# Designing an antibody Fv against the toxin HicA

This site on the Sphingomonadales toxin HicA poses a mixed chemical problem. Its largely helical surface sets acidic and basic side chains beside leucines, a proline and a tyrosine, so a binder must accommodate both charges while covering nonpolar groups. All structures and binding effects here are computed, and none is measured.

Target sequence: MTKIGKLYASVLTNPGGTLNFRDFERLVLAAGFVLMRIRGSHRAYRHAAADRLLVIQPRGKEAKPYQVREFLDMIEEYQLTVED

Starting Fv: VH: EVQLQESGPSLVKPSQTLSLTCSVTGDSVTRKSWSWIRKFPGNKLEYMGYIFQGGNTAYHPSLKSRISITRDTSKNQYYLQLNSVTTEDTATYYCASRSLSVWGAGTTVTVSS VL: DIVLTQSPATLSVTPGDSVSLSCRASQSIGEQLHWYQQKSHESPRLLIKYVTTLQSGIPSRFSGSGSGTDFTLSINSVETEDFGMYFCQQSMDEIGTFGGGTKLEIK

Folding the sequences together gives this model.
């Protein structure tokens, strides 16, 4: 299992746990999202299969749990895959 | 397509444990996160809690002391247990996906002596 | 605790009218706001996710707007099939809460 594969599996096991924001961005990119724009700390990502953007921002160095949950919801809703 | 079906008793006595089953068809119970929601008389909805795809649970703070959500991969089912029920637990209980995009038909449970 | 307040509690209209249903949050929830419809003897149905994203199979007469604390569900030209309960729900908390609902009924 790759480093990204292990990270994704750990998030699926405990999505409310601590996740570094840079690691969260790596998962978002690995799921096939493309960064469209940055406004301040807000990063807007688009996926070709999705009809809405994923907008994320750090809380210090950490991901915000509700944004991680939104990302996981988008994976389920649009049947996205995390590239190993 | 994913379908959800609740099953369990329609009548439970006060102080007993309410146990409900949700049967999942069209996907594996371990592939998604699954929730229980209830609607009280008077049309108030409450998100009770859910089980994550990876197996951890999250519960409404007011229910934490008496709620349990579990699953059985071999039966493709997940479960609600609510201990020490009172008449205030009388409601229609729904299983649903965690994001609430898919809902079961609901099952009405009355708590009465 | 994030409280969602829906108003009005009941809205009586004639088919063909256009209506707006309000949901207000006790603190900012960004765009973490979703709308559901529940008709008599049916399960809730997801209408709109994240304020504006209309779900597959939902008629285009439904739309959503707002951000932060003030959110609106709009129905352009109400049809007889639209009568029932409407709920908002937030996903900012780990366990999201619902509003008290608005009953849309025939005048």
């Amino acid at each position: 299992m790759t480093k990204i594969g292990k990270l994704y599996a750990s998030v699926l096991t405990n999505p409310g746990g601590t996740l570094n924001f840079r690691d969260f961005e790596r998962l978002v990119l690995a799921a096939g999202f493309v960064l469209m724009r940055i406004r301040g700390s807000h990063r807007a990502y688009r996926h070709a299969a999705a009809d809405r953007l994923l907008v994320i921002q750090p809380r210090g160095k950490e991901a915000k749990p509700y944004q991680v949950r939104e990302f996981l919801d988008m994976i389920e809703e649009y049947q996205l895959t995390v590239e190993d | 397509e994913v379908q959800l079906q609740e099953s369990g008793p329609s009548l439970v006595k006060p102080s007993q444990t309410l146990s409900l089953t949700c049967s999942v068809t069209g996907d594996s119970v371990t592939r998604k996160s699954w929730s229980w929601i209830r609607k009280f008389p008077g049309n108030k909805l409450e998100y009770m809690g859910y089980i994550f795809q990876g197996g951890n649970t999250a519960y409404h703070p007011s229910l934490k002391s008496r709620i349990s959500i579990t699953r059985d991969t071999s039966k493709n089912q997940y479960y609600l247990q609510l201990n020490s029920v009172t008449t205030e637990d009388t409601a229609t209980y729904y299983c649903a996906s965690r994001s609430l995009s898919v809902w079961g038909a609901g099952t009405t449970v009355t708590v009465s002596s | 605790d994030i409280v969602l307040t829906q108003s009005p509690a009941t809205l009586s209209v004639t088919p063909g009218d256009s209506v707006s249903l309000s949901c207000r949050a006790s603190q900012s929830i960004g765009e973490q706001l979703h709308w559901y419809q529940q008709k008599s003897h049916e399960s809730p149905r997801l209408l709109i996710k994240y304020v504006t994203t209309l779900q597959s199979g939902i008629p285009s007469r439904f739309s959503g707007s707002g951000s932060g604390t003030d959110f609106t569900l709009s129905i352009n030209s109400v049809e007889t099939e639209d009568f029932g309960m409407y709920f908002c729900q937030q996903s900012m908390d780990e366990i999201g809460t619902f509003g008290g609902g608005t009953k849309l009924e025939i005048k």

Numbering is sequential along each chain. Fv residues are marked heavy or light, and all others belong to the target. Each candidate is compared with the parent sequence, the best design up to that point.

## Heavy F52L and light Q55E

Heavy F52L with light Q55E is predicted to be strongly deleterious. In the parent sequence, heavy F52 rests against target P15, and light Q55 grazes E77. Leucine offers less surface and glutamate brings acid near acid, but the candidate has no reliable pose in which to check either explanation.

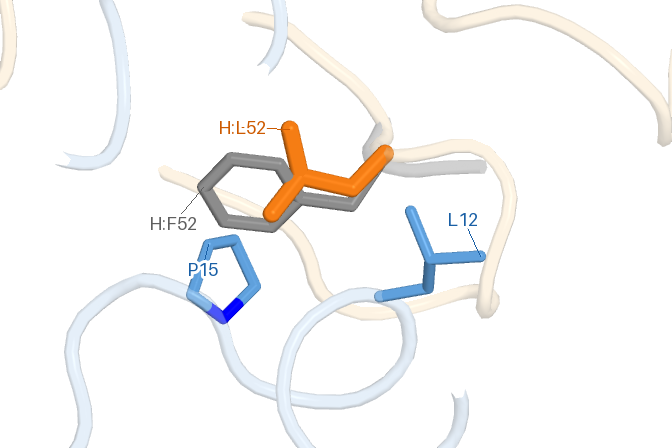
Heavy F52L overlaid on the parent pose near target L12 and P15, with the old side chain gray, the new one orange and target residues blue. Dashes in these pictures mark polar contacts in a single prediction; a bond that most other predictions lack is treated as absent in the text.

## Light K49R/Y50V

Computed binding goes down sharply with light K49R/Y50V. Light K49, a framework residue, forms a salt bridge with target E77, while light Y50 lies against R52 and E70. Arginine keeps the charge, but valine may be too short to replace the ring. The model cannot place this candidate with confidence.

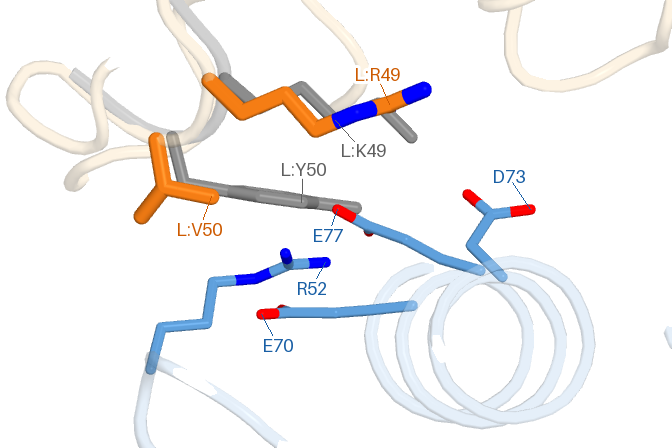
Light K49R/Y50V overlaid on the parent pose, with target R52, E70, D73 and E77.

## Heavy S33K/N56D/R98K

Heavy S33K/N56D/R98K scores far below the parent sequence. Before mutation, heavy S33 sits at the edge of target E76, heavy N56 hydrogen-bonds to the T13 backbone, and heavy R98 pairs with D73. Lysine might crowd the serine's place, and aspartate cannot donate asparagine's hydrogen bond, though no dependable pose emerges to settle the cause.

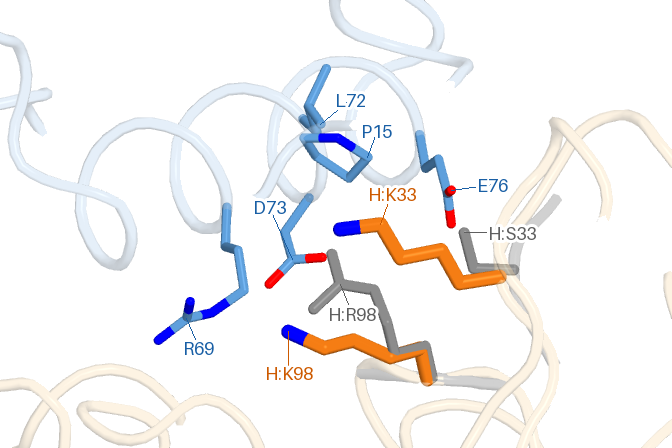
Heavy S33K/R98K overlaid on the parent pose, with target P15, R69, L72, D73 and E76.

## Heavy F52N/G54A/R98K

Heavy F52N/G54A/R98K is predicted to destabilize the complex severely. The mutations replace the ring on target P15 with a polar amide, add a methyl where heavy G54 makes a backbone hydrogen bond with L12, and shorten the partner of D73. The resulting pose is too uncertain to separate their effects.

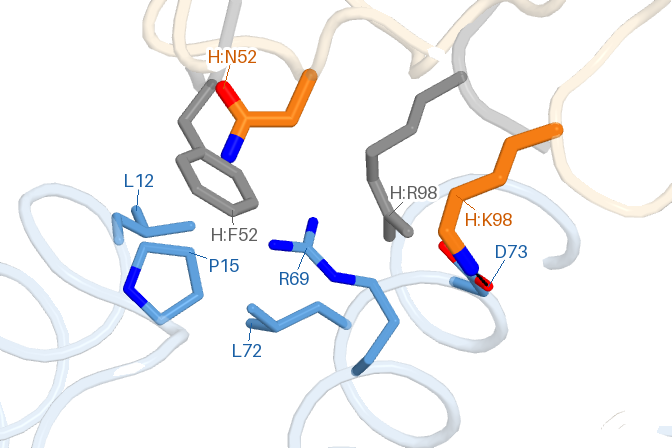
Heavy F52N/R98K with target L12, P15, R69, L72 and D73.

## Light G30D/M92Y/E94T

With light G30D/M92Y/E94T, computed binding goes up. Light G30 has no steady contact, whereas aspartate forms a salt bridge with target K64 and a hydrogen bond with Y66. Light Y92 keeps methionine's packing on Y66 and backbone bond to R69, and light T94, like the glutamate, only brushes R69. Light S91 gains a backbone bond to R69, while the bridge from light K49 to E77 disappears. The new polar contacts and the aromatic ring may both help. All three mutations are carried forward.

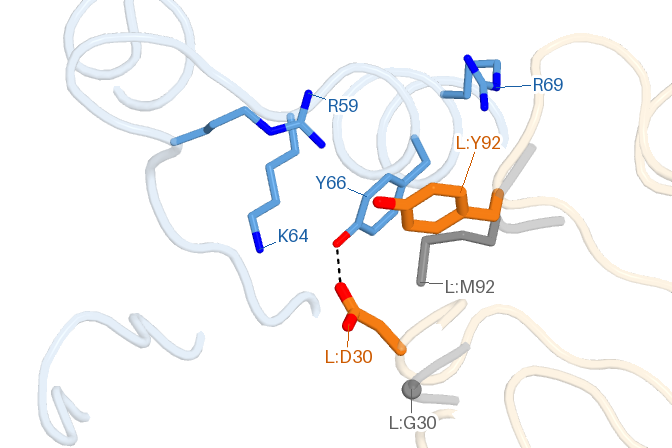
Light G30D/M92Y with target R59, K64, Y66 and R69.

## Heavy R98K and light D93E

The pairing of heavy R98K and light D93E is predicted to be neutral. Lysine keeps the salt bridge to target D73, shedding both arginine's hydrogen bond to the R69 backbone and its close approach to that residue's positive charge. These changes may cancel. Light E93 retains a backbone bond to R69, and light T94 gains a hydrogen bond there. The parent sequence stays.

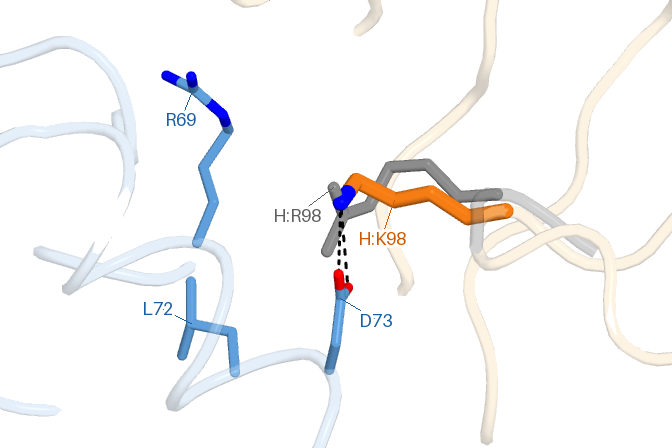
Heavy R98K with target R69, L72 and D73.

## Heavy R98V and light Y50L

Heavy R98V plus light Y50L scores far below the parent sequence. Neither replacement holds a steady contact, so the bridge to target D73 and the packing on R52 and E70 are gone. The pose shifts, and heavy K32 and S33 lose their hold on E76. Smaller aliphatic groups seem poorly suited to this charged stretch.

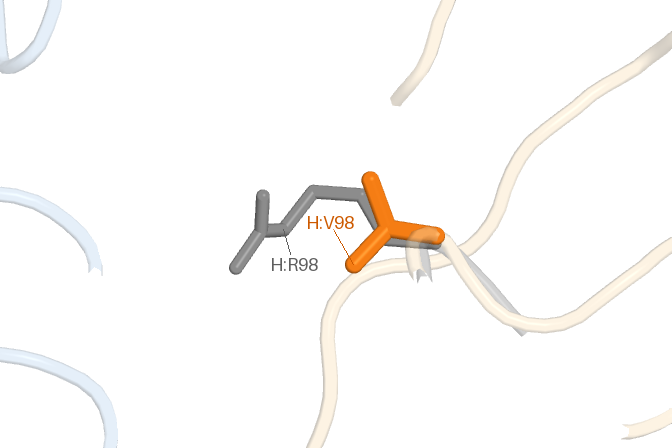
Heavy R98V, with the earlier binder overlaid on the new pose and no target residue close enough to draw.

## Heavy R98K/S99T and light E31S

Heavy R98K/S99T with light E31S is predicted to stabilize the complex. Heavy K98 again bridges to target D73 without crowding R69, heavy T99 packs against D73 as serine does, and light residue 31 makes no steady contact in either form. Heavy F52 now also reaches L12 and L72, and light K49 recovers its bridge to E77, although heavy K32 stops packing on E76. Since heavy R98K also appears in a neutral candidate, the added methyl or the removed acid may matter. This becomes the parent sequence.

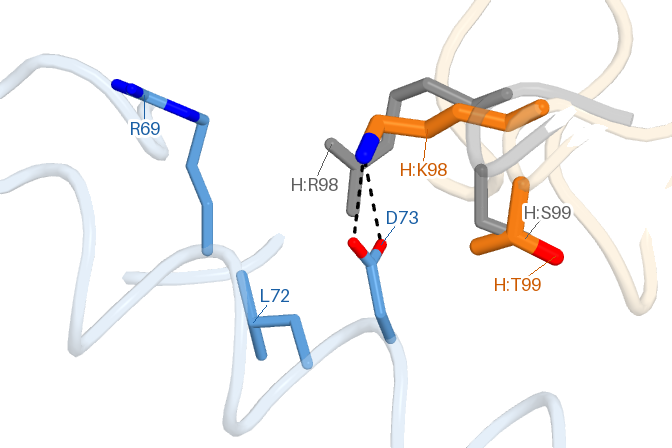
Heavy R98K/S99T with target R69, L72 and D73.

## Heavy F52L and light Y50R/Q55W

Computed binding holds about level with heavy F52L and light Y50R/Q55W. Leucine keeps target P15 but gives up L12 and L72. Light R50 still packs on R52, despite their like charges, and forms a salt bridge with E70. Light W55 hardly reaches E77, much like glutamine. The new bridge may offset the reduced packing and the hydrogen bonds lost at T13, E70 and E76. The mutations are not kept.

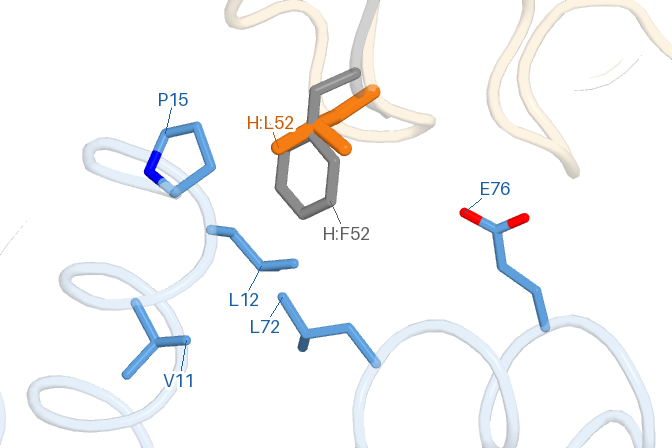
Heavy F52L with target V11, L12, P15, L72 and E76.

## Heavy Q53V and light D93E

Heavy Q53V together with light D93E is predicted to be beneficial. Valine gives up glutamine's hydrogen bond to target E76 and only skims L12 and E76, while light E93 preserves the backbone bond to R69. The contacts do not explain the gain. Both mutations enter the parent sequence.

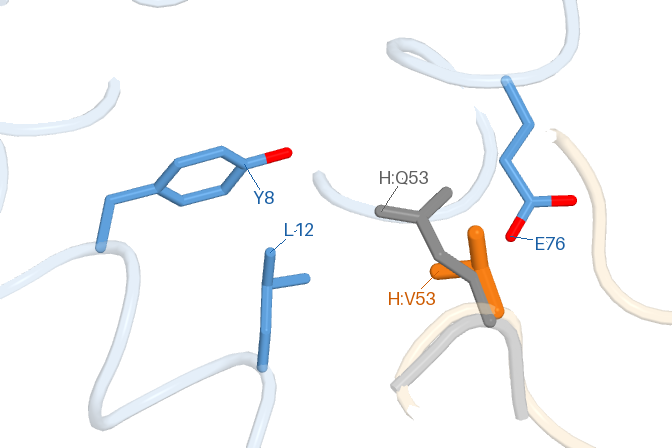
Heavy Q53V with target Y8, L12 and E76.

## Heavy V53I and light Q32R/Y92A

Computed binding goes down steeply for heavy V53I with light Q32R/Y92A. Isoleucine remains as peripheral as valine. Light R32 stays against target Y66 and turns a hydrogen bond with E70 into a salt bridge, but light A92 no longer packs on Y66. Hydrogen bonds from light D30 to Y66 and light E93 to R69 vanish too, as does light Y50's packing on E70. Removing the ring plausibly loosens this whole region.

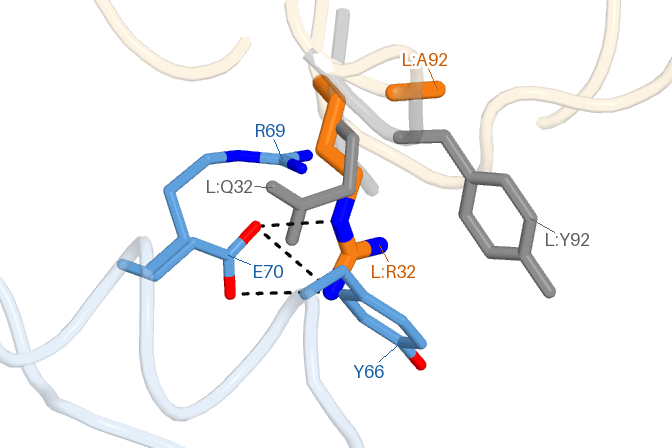
Light Q32R/Y92A with target Y66, R69 and E70.

## Heavy R31L/G54S and light Y92D

Heavy R31L/G54S with light Y92D is predicted to be highly deleterious. Heavy L31 comes just within reach of target E76, and heavy S54 adds packing and a hydrogen bond at L12. Light D92 keeps the backbone bond to R69 but loses Y66, and light K49 parts from E77. As with alanine, the missing bulk beside Y66 is a likely cost, though it is not tested alone.

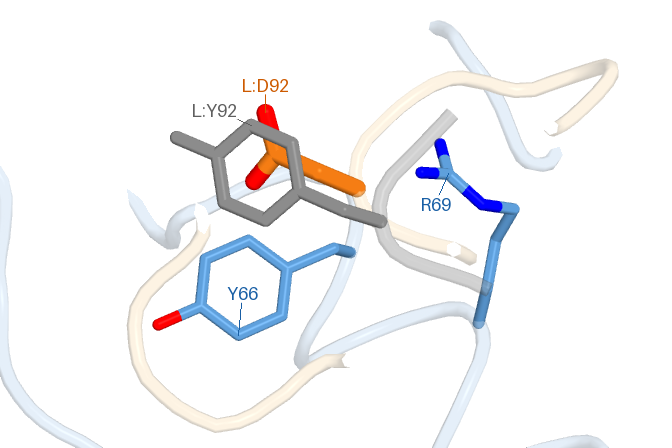
Light Y92D with target Y66 and R69.

## Heavy F52L and light D30I/E93T

Combining heavy F52L with light D30I/E93T is predicted to destabilize the complex greatly, leaving no trustworthy pose. Isoleucine cannot reproduce light D30's hydrogen bond to target Y66, and a branched threonine might disturb the backbone that meets R69. Heavy F52L is tolerated in an earlier combination, so it may not be the main cause.

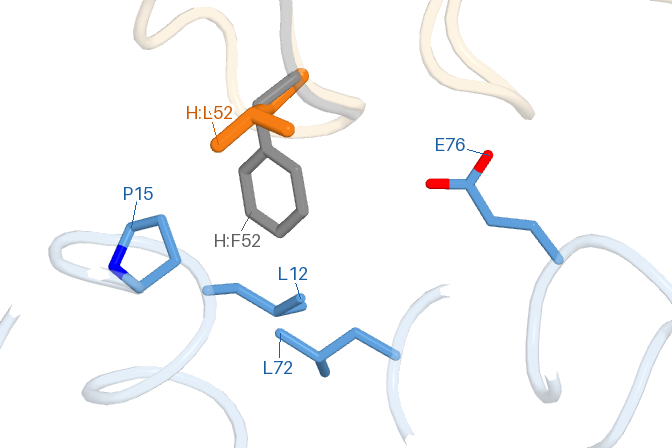
Heavy F52L overlaid on the parent pose, with target L12, P15, L72 and E76.

## Heavy F52H and light D30E/T52S

Heavy F52H with light D30E/T52S scores below the parent sequence. Histidine loses firm packing on target L12, P15 and L72. Light E30 keeps the Y66 contacts and bridges to K64, and light residue 52 stays out of steady contact. A smaller, more polar ring on the nonpolar patch is the likeliest explanation.

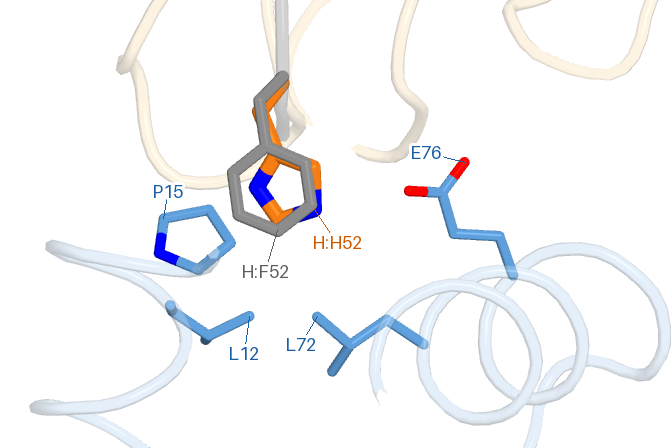
Heavy F52H with target L12, P15, L72 and E76.

## Heavy Y50F and light Y50M/S91K

Computed binding goes far down with heavy Y50F and light Y50M/S91K. Heavy F50 loses tyrosine's faint contact with target R69. Light M50 leaves R52 and only grazes E70, which also loses its hydrogen bond from light Q32. Light K91 approaches D73 without forming a salt bridge, so its charge may go uncompensated near R69.

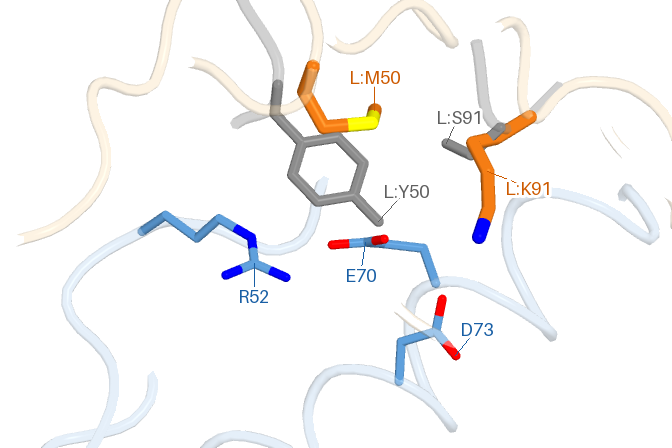
Light Y50M/S91K with target R52, E70 and D73.

## What the predictions favor at this site

The best design carries heavy Q53V/R98K/S99T and light G30D/E31S/M92Y/D93E/E94T. It scores far above the starting Fv in computed binding, with a confidently modelled interface.

Final Fv: VH: EVQLQESGPSLVKPSQTLSLTCSVTGDSVTRKSWSWIRKFPGNKLEYMGYIFVGGNTAYHPSLKSRISITRDTSKNQYYLQLNSVTTEDTATYYCASKTLSVWGAGTTVTVSS VL: DIVLTQSPATLSVTPGDSVSLSCRASQSIDSQLHWYQQKSHESPRLLIKYVTTLQSGIPSRFSGSGSGTDFTLSINSVETEDFGMYFCQQSYETIGTFGGGTKLEIK

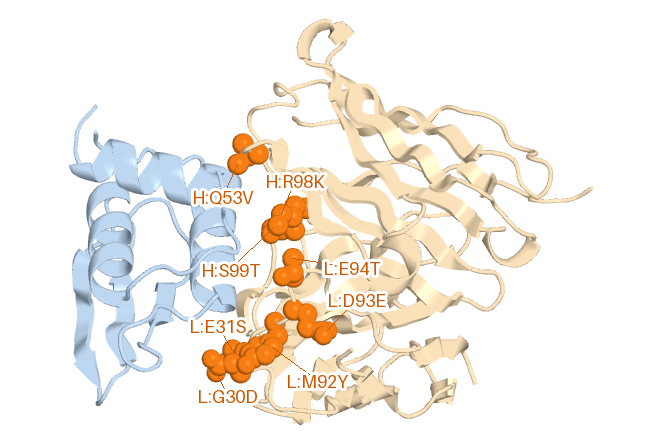
The final complex, with the target pale blue, the Fv pale orange and side chains that differ from the start as orange spheres.

Because every candidate combines mutations, preferences at single positions are inferences. On the heavy chain, the predictions favor a hydrophobic residue at 52, with phenylalanine covering target L12, P15 and L72, and a positive one at 98 to pair with D73. Heavy T99 packs beside that bridge, while hydrogen bonds link heavy K32 and S33 to E76 and heavy N56 to T13.

On the light chain, they favor a bulky residue at 92, an acid at 30 and glutamine at 32 around target Y66. The backbone of light 92 and 93 holds R69, helped by light T94. Light K49 pairs with E77, and light 50 needs to span R52 and E70, as tyrosine or possibly arginine can.

The predictions argue against small residues at light 92, aliphatic ones at light 50, polar ones at heavy 52, and removing the charge at heavy 98. An added salt bridge does not by itself raise computed binding when nearby packing is lost.